# Nanobody mutants against Protein regulator of cytokinesis 1

Target, Protein regulator of cytokinesis 1 (*Sciurus carolinensis*): MKKVIEAIRVELARYWNQCFYSQEQRQVFAPYYAEDYTENLLQLHDAEIVWLRNYYEVHKELFEGVQKWEESWRLFLEFERKASDPSRFTNQGGNLLKEEKQ

Starting nanobody, numbered sequentially along the chain: QVQLQESGGGLVQAGGSLRLSCTASGRGFIIIFMGWFRQAPGKEREFVATVNLLSGSTDYADSVKGRFTISRDNAKNTVYLQMNSLKPEDTAVYYCAAFFMNPDNPNSAYLYWGQGTQVTVSS

Here is the predicted structure of the unmutated complex.
């Protein structure tokens, strides 16, 4: 019982990371912190991971979009460090963004 | 549209401290990163610090590591740059930048810059 619940907790955390869950959002699932390893606790964890996997799949394009732009930002900063050349990026169509000044 | 408002610049003696603030306003966007860049007269813009507003991860230019700390307040869409042990070579206009996307079009993202705030460190 305990080992199965703890395995689900590892998977919950992985999906929470992929869905950019805040600490406050993670705390909504209070059973995550319970130490009474009962069948009821297991059932709550099973229901939560099934729901969370589906939530991820429904919004997959958005979450993958965010990951793409996180990588683009990392590359932009790497370029800024190595080359002193002015580097602008803005994007209209999924490429690196060009600079836009207000 | 995202708008950025910087504050906190000024004149300070070497060894002193300043705290910069930048508040983003606007709706319908996901701000992925905010950060600070600086430009001294006659020099190229250089990266200073950034924070991922989704994960909380931070990154710094080597020249400011250990002296500057970036932090966030997601409830206020505000980032802060705590600048300690300031040196004359930190003198520059400091620009807030925000990197954001429209969640309805995840194939497009935008980088907006603030107007800048002057930091002057006298010896």
């Amino acid at each position: 019982m305990k080992k199965v619940i703890e395995a689900i907790r590892v998977e919950l955390a992985r999906y929470w990371n992929q869905c950019f869950y805040s600490q406050e959002q993670r705390q909504v699932f209070a059973p995550y912190y319970a130490e009474d390893y009962t069948e009821n606790l297991l059932q709550l964890h099973d229901a939560e991971i099934v729901w969370l996997r589906n939530y991820y799949e429904v919004h997959k394009e958005l979450f993958e979009g965010v990951q793409k732009w996180e990588e683009s930002w990392r590359l932009f900063l790497e370029f800024e460090r190595k080359a002193s050349d002015p580097s602008r990026f803005t994007n209209q169509g999924g490429n690196l963004l060009k600079e836009e000044k207000q | 549209q995202v708008q950025l408002q910087e504050s906190g610049g000024g004149l300070v003696q070497a060894g002193g401290s300043l705290r910069l603030s930048c508040t983003a306003s606007g709706r319908g966007f996901i701000i992925i990163f905010m950060g600070w860049f600086r430009q001294a007269p006659g020099k190229e813009r250089e990266f200073v610090a950034t924070v991922n507003l989704l994960s909380g991860s931070t990154d710094y230019a080597d020249s400011v590591k250990g002296r500057f700390t970036i932090s966030r307040d997601n409830a206020k869409n505000t980032v802060y740059l705590q600048m300690n042990s300031l040196k004359p070579e930190d003198t520059a206009v400091y620009y807030c930048a925000a990197f954001f996307m429209n969640p309805d079009n995840p194939n497009s993202a935008y980088l907006y810059w603030g107007q800048g705030t002057q930091v002057t460190v006298s010896s």

All structures and binding effects were predicted computationally, and none was measured experimentally.

## Ile30 to Val, Phe99 to Tyr, Ser108 to Asp

In the starting nanobody, Ile30 (CDR1) lay against target Leu62. In CDR3, Phe99 met target Trp69, Trp73 and Leu97, while Ser108 grazed Trp69. Mutating all three was predicted to be severely damaging, and the starting design remained the current lead. No reliable binding arrangement emerged; a hydroxyl at 99 may have suited its hydrophobic surroundings poorly.

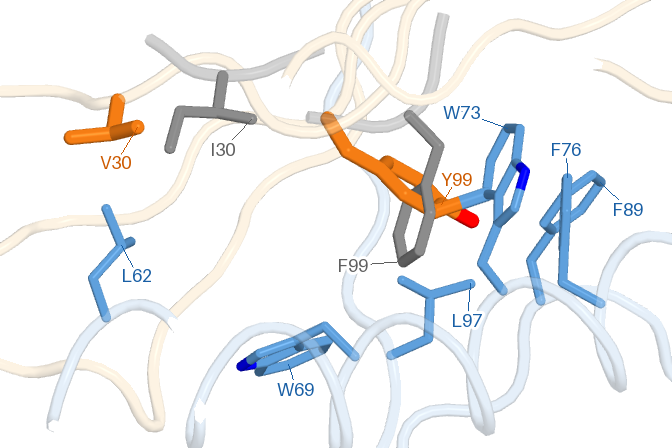
Phe99 to Tyr and Ile30 to Val (old side chains gray, new orange) near target Leu62, Trp69, Trp73 and Leu97 (blue). These views use one predicted model apiece and draw its polar contacts as dashes; only those that persist from model to model count as bonds in the text.

## Phe33 to Tyr, Phe99 to Trp, Leu111 to Val

Phe33 (CDR1), Phe99 and Leu111 (CDR3) all contacted target Trp73. Leu111 also met target Phe76 and hydrogen-bonded to Glu100, backbone to backbone. The prediction was strongly damaging, with no dependable docking. Enlarging two rings and shortening the leucine may have spoiled the fit around Trp73.

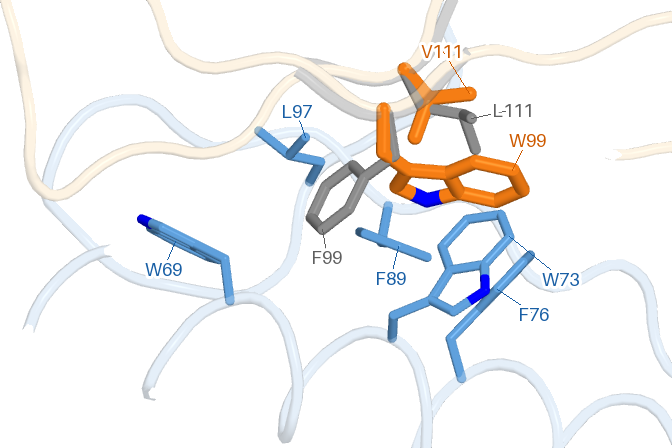
Phe99 to Trp and Leu111 to Val, overlaid on the earlier pose, near target Trp69, Trp73 and Phe76.

## Ile32 to Asp, Tyr110 to Ala, Leu111 to Ile

Ile32 (CDR1) rested on target Trp69, Tyr110 (CDR3) brushed target Glu100, and Leu111 covered target Trp73 and Phe76. This mutant was predicted to be highly damaging and could not be placed reliably. Burying a carboxylate against tryptophan was one plausible cost, and altered branching at 111 another.

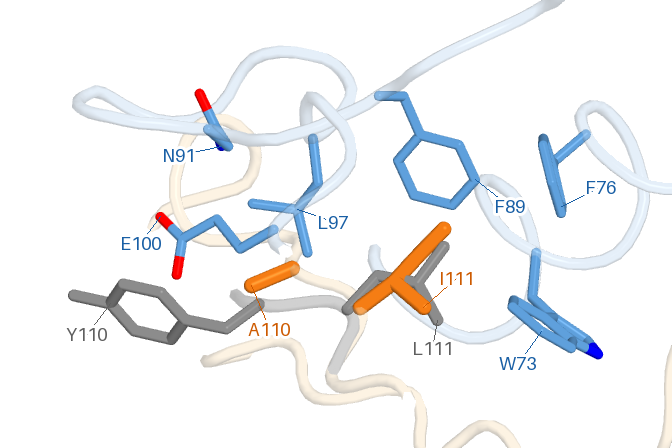
Leu111 to Ile and Tyr110 to Ala, overlaid on the earlier pose, near target Trp73, Phe76 and Glu100.

## Ile30 to Leu, Ile32 to Leu

These CDR1 isoleucines contacted target Leu62 and Trp69, respectively. The pair of mutations was predicted to be advantageous, and the mutant became the current lead. Leu32 reached target Val66 as well as Trp69, whereas Leu30 only skimmed Leu62 and Val66. Binder Met101 gained target Gly65 and Trp69, and binder Trp113 gained Phe76. Moving the side-chain branch outward probably let the loop settle better while staying hydrophobic.

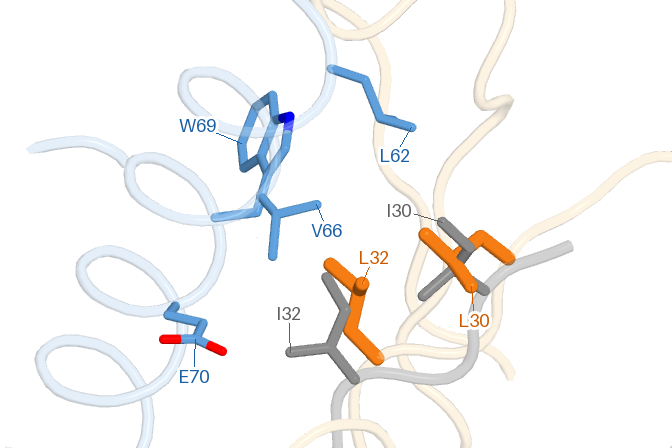
Ile32 to Leu and Ile30 to Leu near target Leu62, Val66 and Trp69.

## Asn52 to His, Ser55 to Arg, Pro106 to Leu

In CDR2, Asn52 hydrogen-bonded to target Glu70, and Ser55 had no stable partner. The backbone of Pro106 (CDR3) bonded to target Trp69. Together the mutations were predicted to be advantageous, and all entered the current lead.

His52 kept its hydrogen bond and also packed against Glu70. Arg55 formed a salt bridge with Glu70, lay on target Phe20 and bonded to the target Asn17 backbone, though it approached the like-charged target Arg26. Leu106 retained the backbone bond and contacted target Glu61 and Leu62. These gains apparently outweighed the loss of binder Leu32 from Trp69, binder Arg45 from Glu99 and binder Leu4 from Gln102.

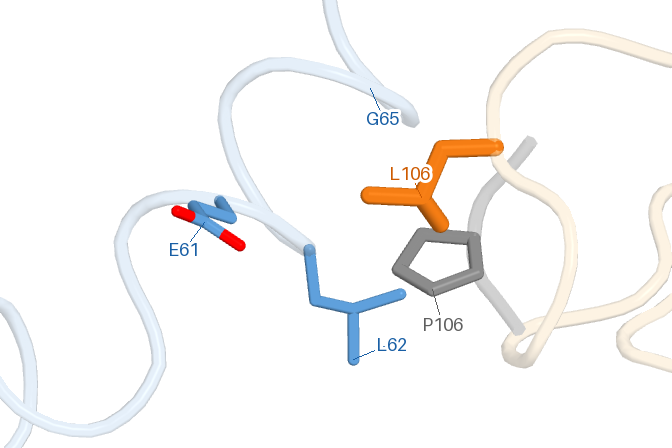
Pro106 to Leu near target Glu61, Leu62 and Gly65.

## Asn107 to Asp, Ser108 to Ala

Both CDR3 residues lightly touched target Trp69, and Asn107 also grazed target Lys68. Their replacement was predicted to be tolerated, with no clear change, and was not carried forward. The contacts stayed marginal, although binder Phe99 regained target Leu97. Asp107 formed no salt bridge with Lys68, suggesting that these positions were too peripheral for modest substitutions to matter.

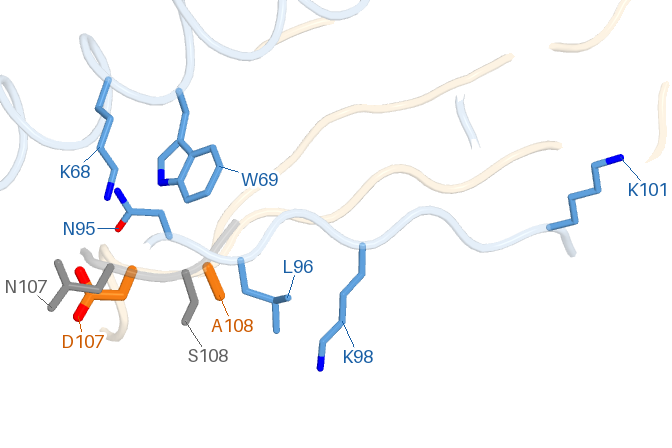
Asn107 to Asp and Ser108 to Ala near target Lys68 and Trp69.

## Arg55 to Lys, Phe99 to His, Ser108 to Arg

Arg55 engaged target Asn17, Phe20 and Glu70, Phe99 lay on target Trp69 and Trp73, and Ser108 skimmed Trp69. A severely damaging effect was predicted, and no credible complex formed. Lysine preserved the charge but lacked arginine's flat guanidinium group, while histidine put a polar ring against the tryptophans; either could have contributed.

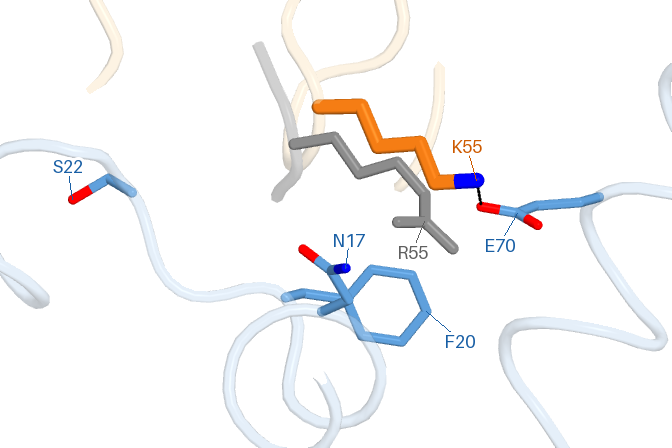
Arg55 to Lys near target Asn17, Phe20 and Glu70.

## Arg55 to Thr, Ala109 to Thr, Tyr110 to Ile

Arg55 paired with target Glu70, while in CDR3 Ala109 sat against target Trp69 and Tyr110 against target Leu96. The mutations were predicted to be very damaging, leaving the binding mode unresolved. Threonine could not supply the salt bridge, but earlier designs had docked with serine at 55, so β-branched residues crowding CDR3 may also have mattered.

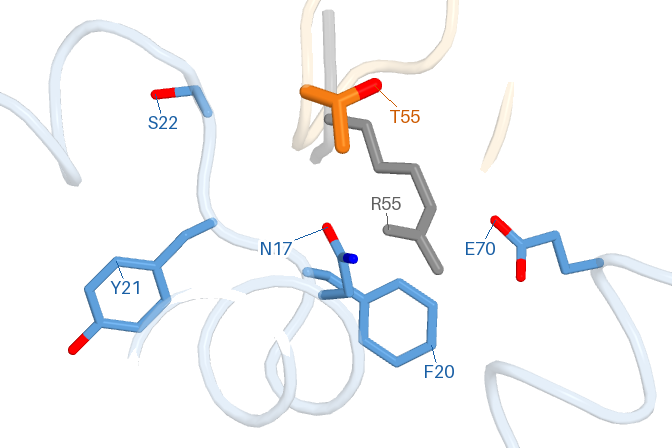
Arg55 to Thr, overlaid on the earlier pose, near target Asn17, Phe20 and Glu70.

## Phe33 to Pro, Leu106 to Ile

Phe33 covered target Glu70 and Trp73, and Leu106 contacted target Glu61, Leu62 and Trp69. Changing both was predicted to be strongly damaging, with no trustworthy placement. Proline removed an aromatic contact and may have distorted CDR1, although the subtler change at 106 could not be cleared.

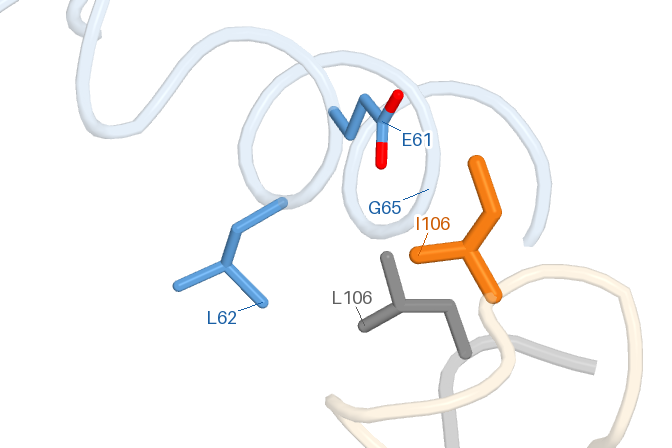
Leu106 to Ile near target Glu61, Leu62 and Gly65.

## Leu32 to Glu, Asn107 to Ile, Tyr112 to Leu

Leu32 rested on target Val66, Asn107 grazed target Lys68 and Trp69, and Tyr112 (CDR3) had no persistent contact. The computed effect was highly damaging, and docking was unreliable. Glu32 would have brought negative charge to a hydrophobic patch near target Glu70, a likely penalty.

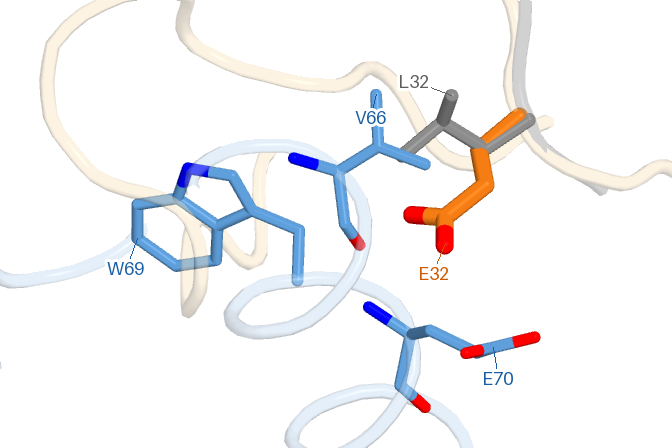
Leu32 to Glu, overlaid on the earlier pose, near target Val66, Trp69 and Glu70.

## Pro103 to Glu, Tyr112 to Lys

Within CDR3, Pro103 just reached target Leu62, and Tyr112 lacked a steady partner. This mutant was predicted to be damaging and was set aside. Glu103 made no lasting contact, while Lys112 met target Gln102. Binder Leu32, Arg45 and Leu54 gained target Trp69, Glu99 and Val66, respectively, so the contacts did not explain the decline.

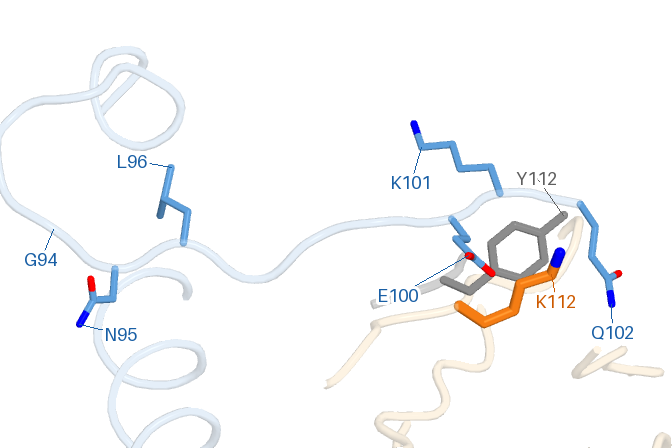
Tyr112 to Lys near target Glu100, Lys101 and Gln102.

## Leu30 to Lys, Phe33 to Asp, Leu106 to Asn

Leu30 brushed target Val66, Phe33 lay on target Glu70 and Trp73, and Leu106 met target Glu61 and Leu62. Making all three polar was predicted to be severely damaging. No convincing complex remained, perhaps because hydrophobic packing was lost and Asp33 would have faced the like-charged Glu70.

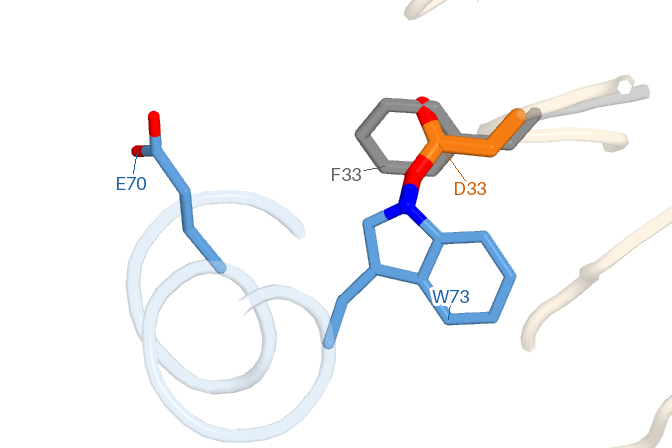
Phe33 to Asp near target Glu70 and Trp73.

## Leu32 to Asp, Leu111 to Asp, Tyr112 to Ile

Leu32 contacted target Val66, and Tyr112 had no stable partner. Leu111 covered target Trp73 and Phe76, its backbone bonded to that of target Leu97. The combination proved very damaging in the predictions, with no settled orientation. Both aspartates would probably have had to shed water against nonpolar surfaces.

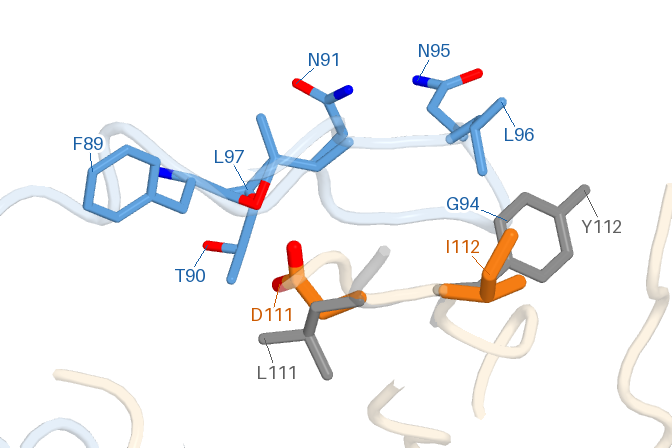
Leu111 to Asp and Tyr112 to Ile, overlaid on the earlier pose, near target Phe89, Leu96 and Leu97.

## Leu54 to Phe, Tyr112 to His

Leu54 (CDR2) lay against target Phe20, while Tyr112 made no consistent contact. The mutations were predicted to be damaging and were not kept. His112 bonded to the target Glu100 backbone and met Gln102, and binder Thr50 gained packing on Trp73. Phe54, however, lost hold of the target, suggesting that the larger ring fitted poorly beside Phe20.

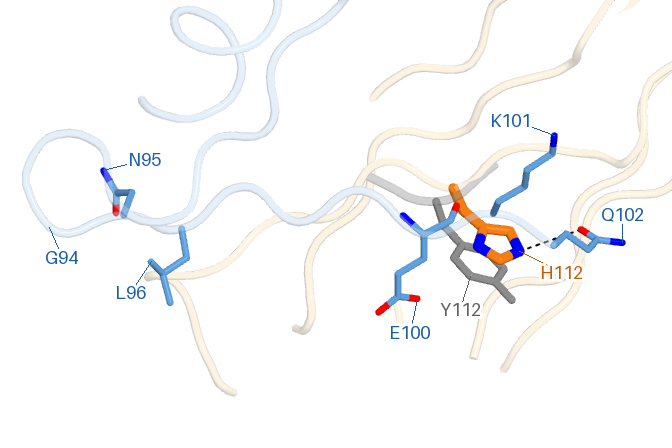
Tyr112 to His near target Glu100, Lys101 and Gln102.

## Leu30 to Phe, Leu32 to Asp

Both CDR1 leucines touched target Val66, Leu30 only lightly. A strongly damaging outcome was predicted, without a reliable binding arrangement. Every mutant with an acid at 32 had now behaved this way, implicating the charge, although the bulk of Phe30 was not tested separately.

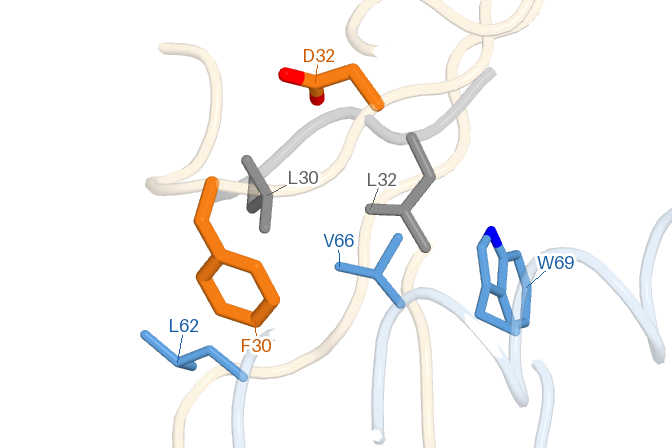
Leu32 to Asp and Leu30 to Phe near target Leu62, Val66 and Trp69.

## Leu53 to Trp, Phe100 to Met, Pro103 to Leu

Neither Leu53 (CDR2) nor Phe100 (CDR3) steadily contacted the target, and Pro103 grazed target Leu62. This set was predicted to be advantageous and was adopted into the current lead. The new side chains added no direct contacts. Elsewhere, binder Leu32, Thr50 and Leu54 gained packing on target Trp69, Trp73 and Val66, respectively, while binder Arg55 lost Asn17 and Met101 lost Val66. The benefit may have arisen indirectly through loop shape.

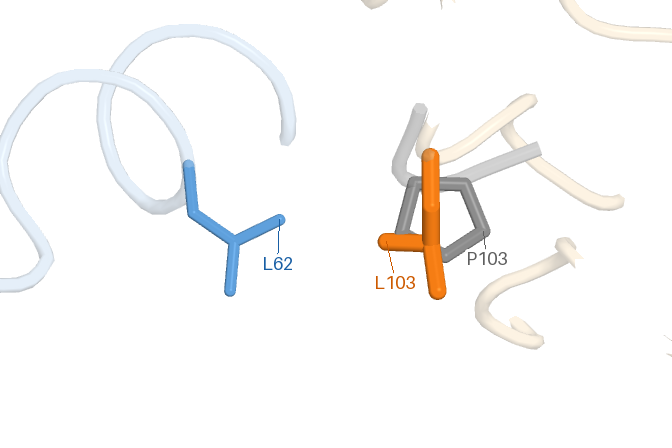
Pro103 to Leu near target Leu62.

## Final design and target preferences

The last mutant was the best overall and was predicted to bind far better than the starting nanobody.

Final nanobody: QVQLQESGGGLVQAGGSLRLSCTASGRGFLILFMGWFRQAPGKEREFVATVHWLRGSTDYADSVKGRFTISRDNAKNTVYLQMNSLKPEDTAVYYCAAFMMNLDNLNSAYLYWGQGTQVTVSS

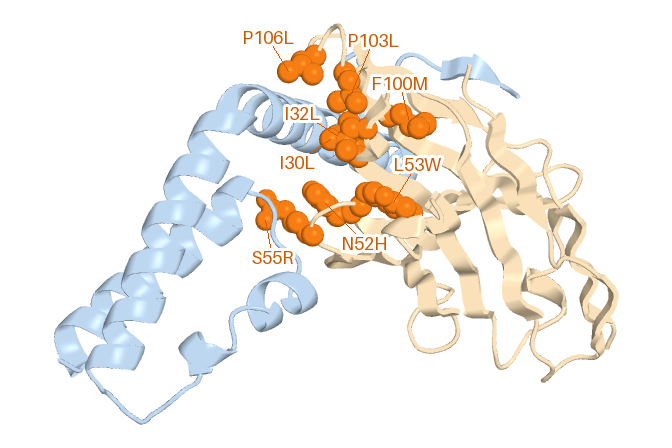
The final complex, with the target pale blue, the binder pale orange and side chains differing from the start as orange spheres.

The predictions favored hydrophobic coverage of the target's helical face, centered on Trp69, Trp73 and Phe76. Binder Phe33, Phe99 and Leu111 supplied this, supported by framework Phe37 and Phe47. Leucines at binder positions 30, 32, 54 and 106 suited the adjoining target Leu62, Val66 and Phe20.

Polar groups were favored where they had partners: binder His52 and Arg55 with target Glu70, Arg45 with Glu80, and Asp59 with Arg81. The backbones of binder Leu111 and Trp113 paired with the target's terminal segment from Lys98 to Gln102.

The predictions argued against acids at binder position 32 and against replacing Phe33, Phe99 or Leu111, even conservatively. Mutants that replaced Arg55, Leu106 or Leu54 also fared worse, whereas positions 107 and 108 accepted modest changes. Because mutations always came in groups, these preferences for individual positions remained inferences.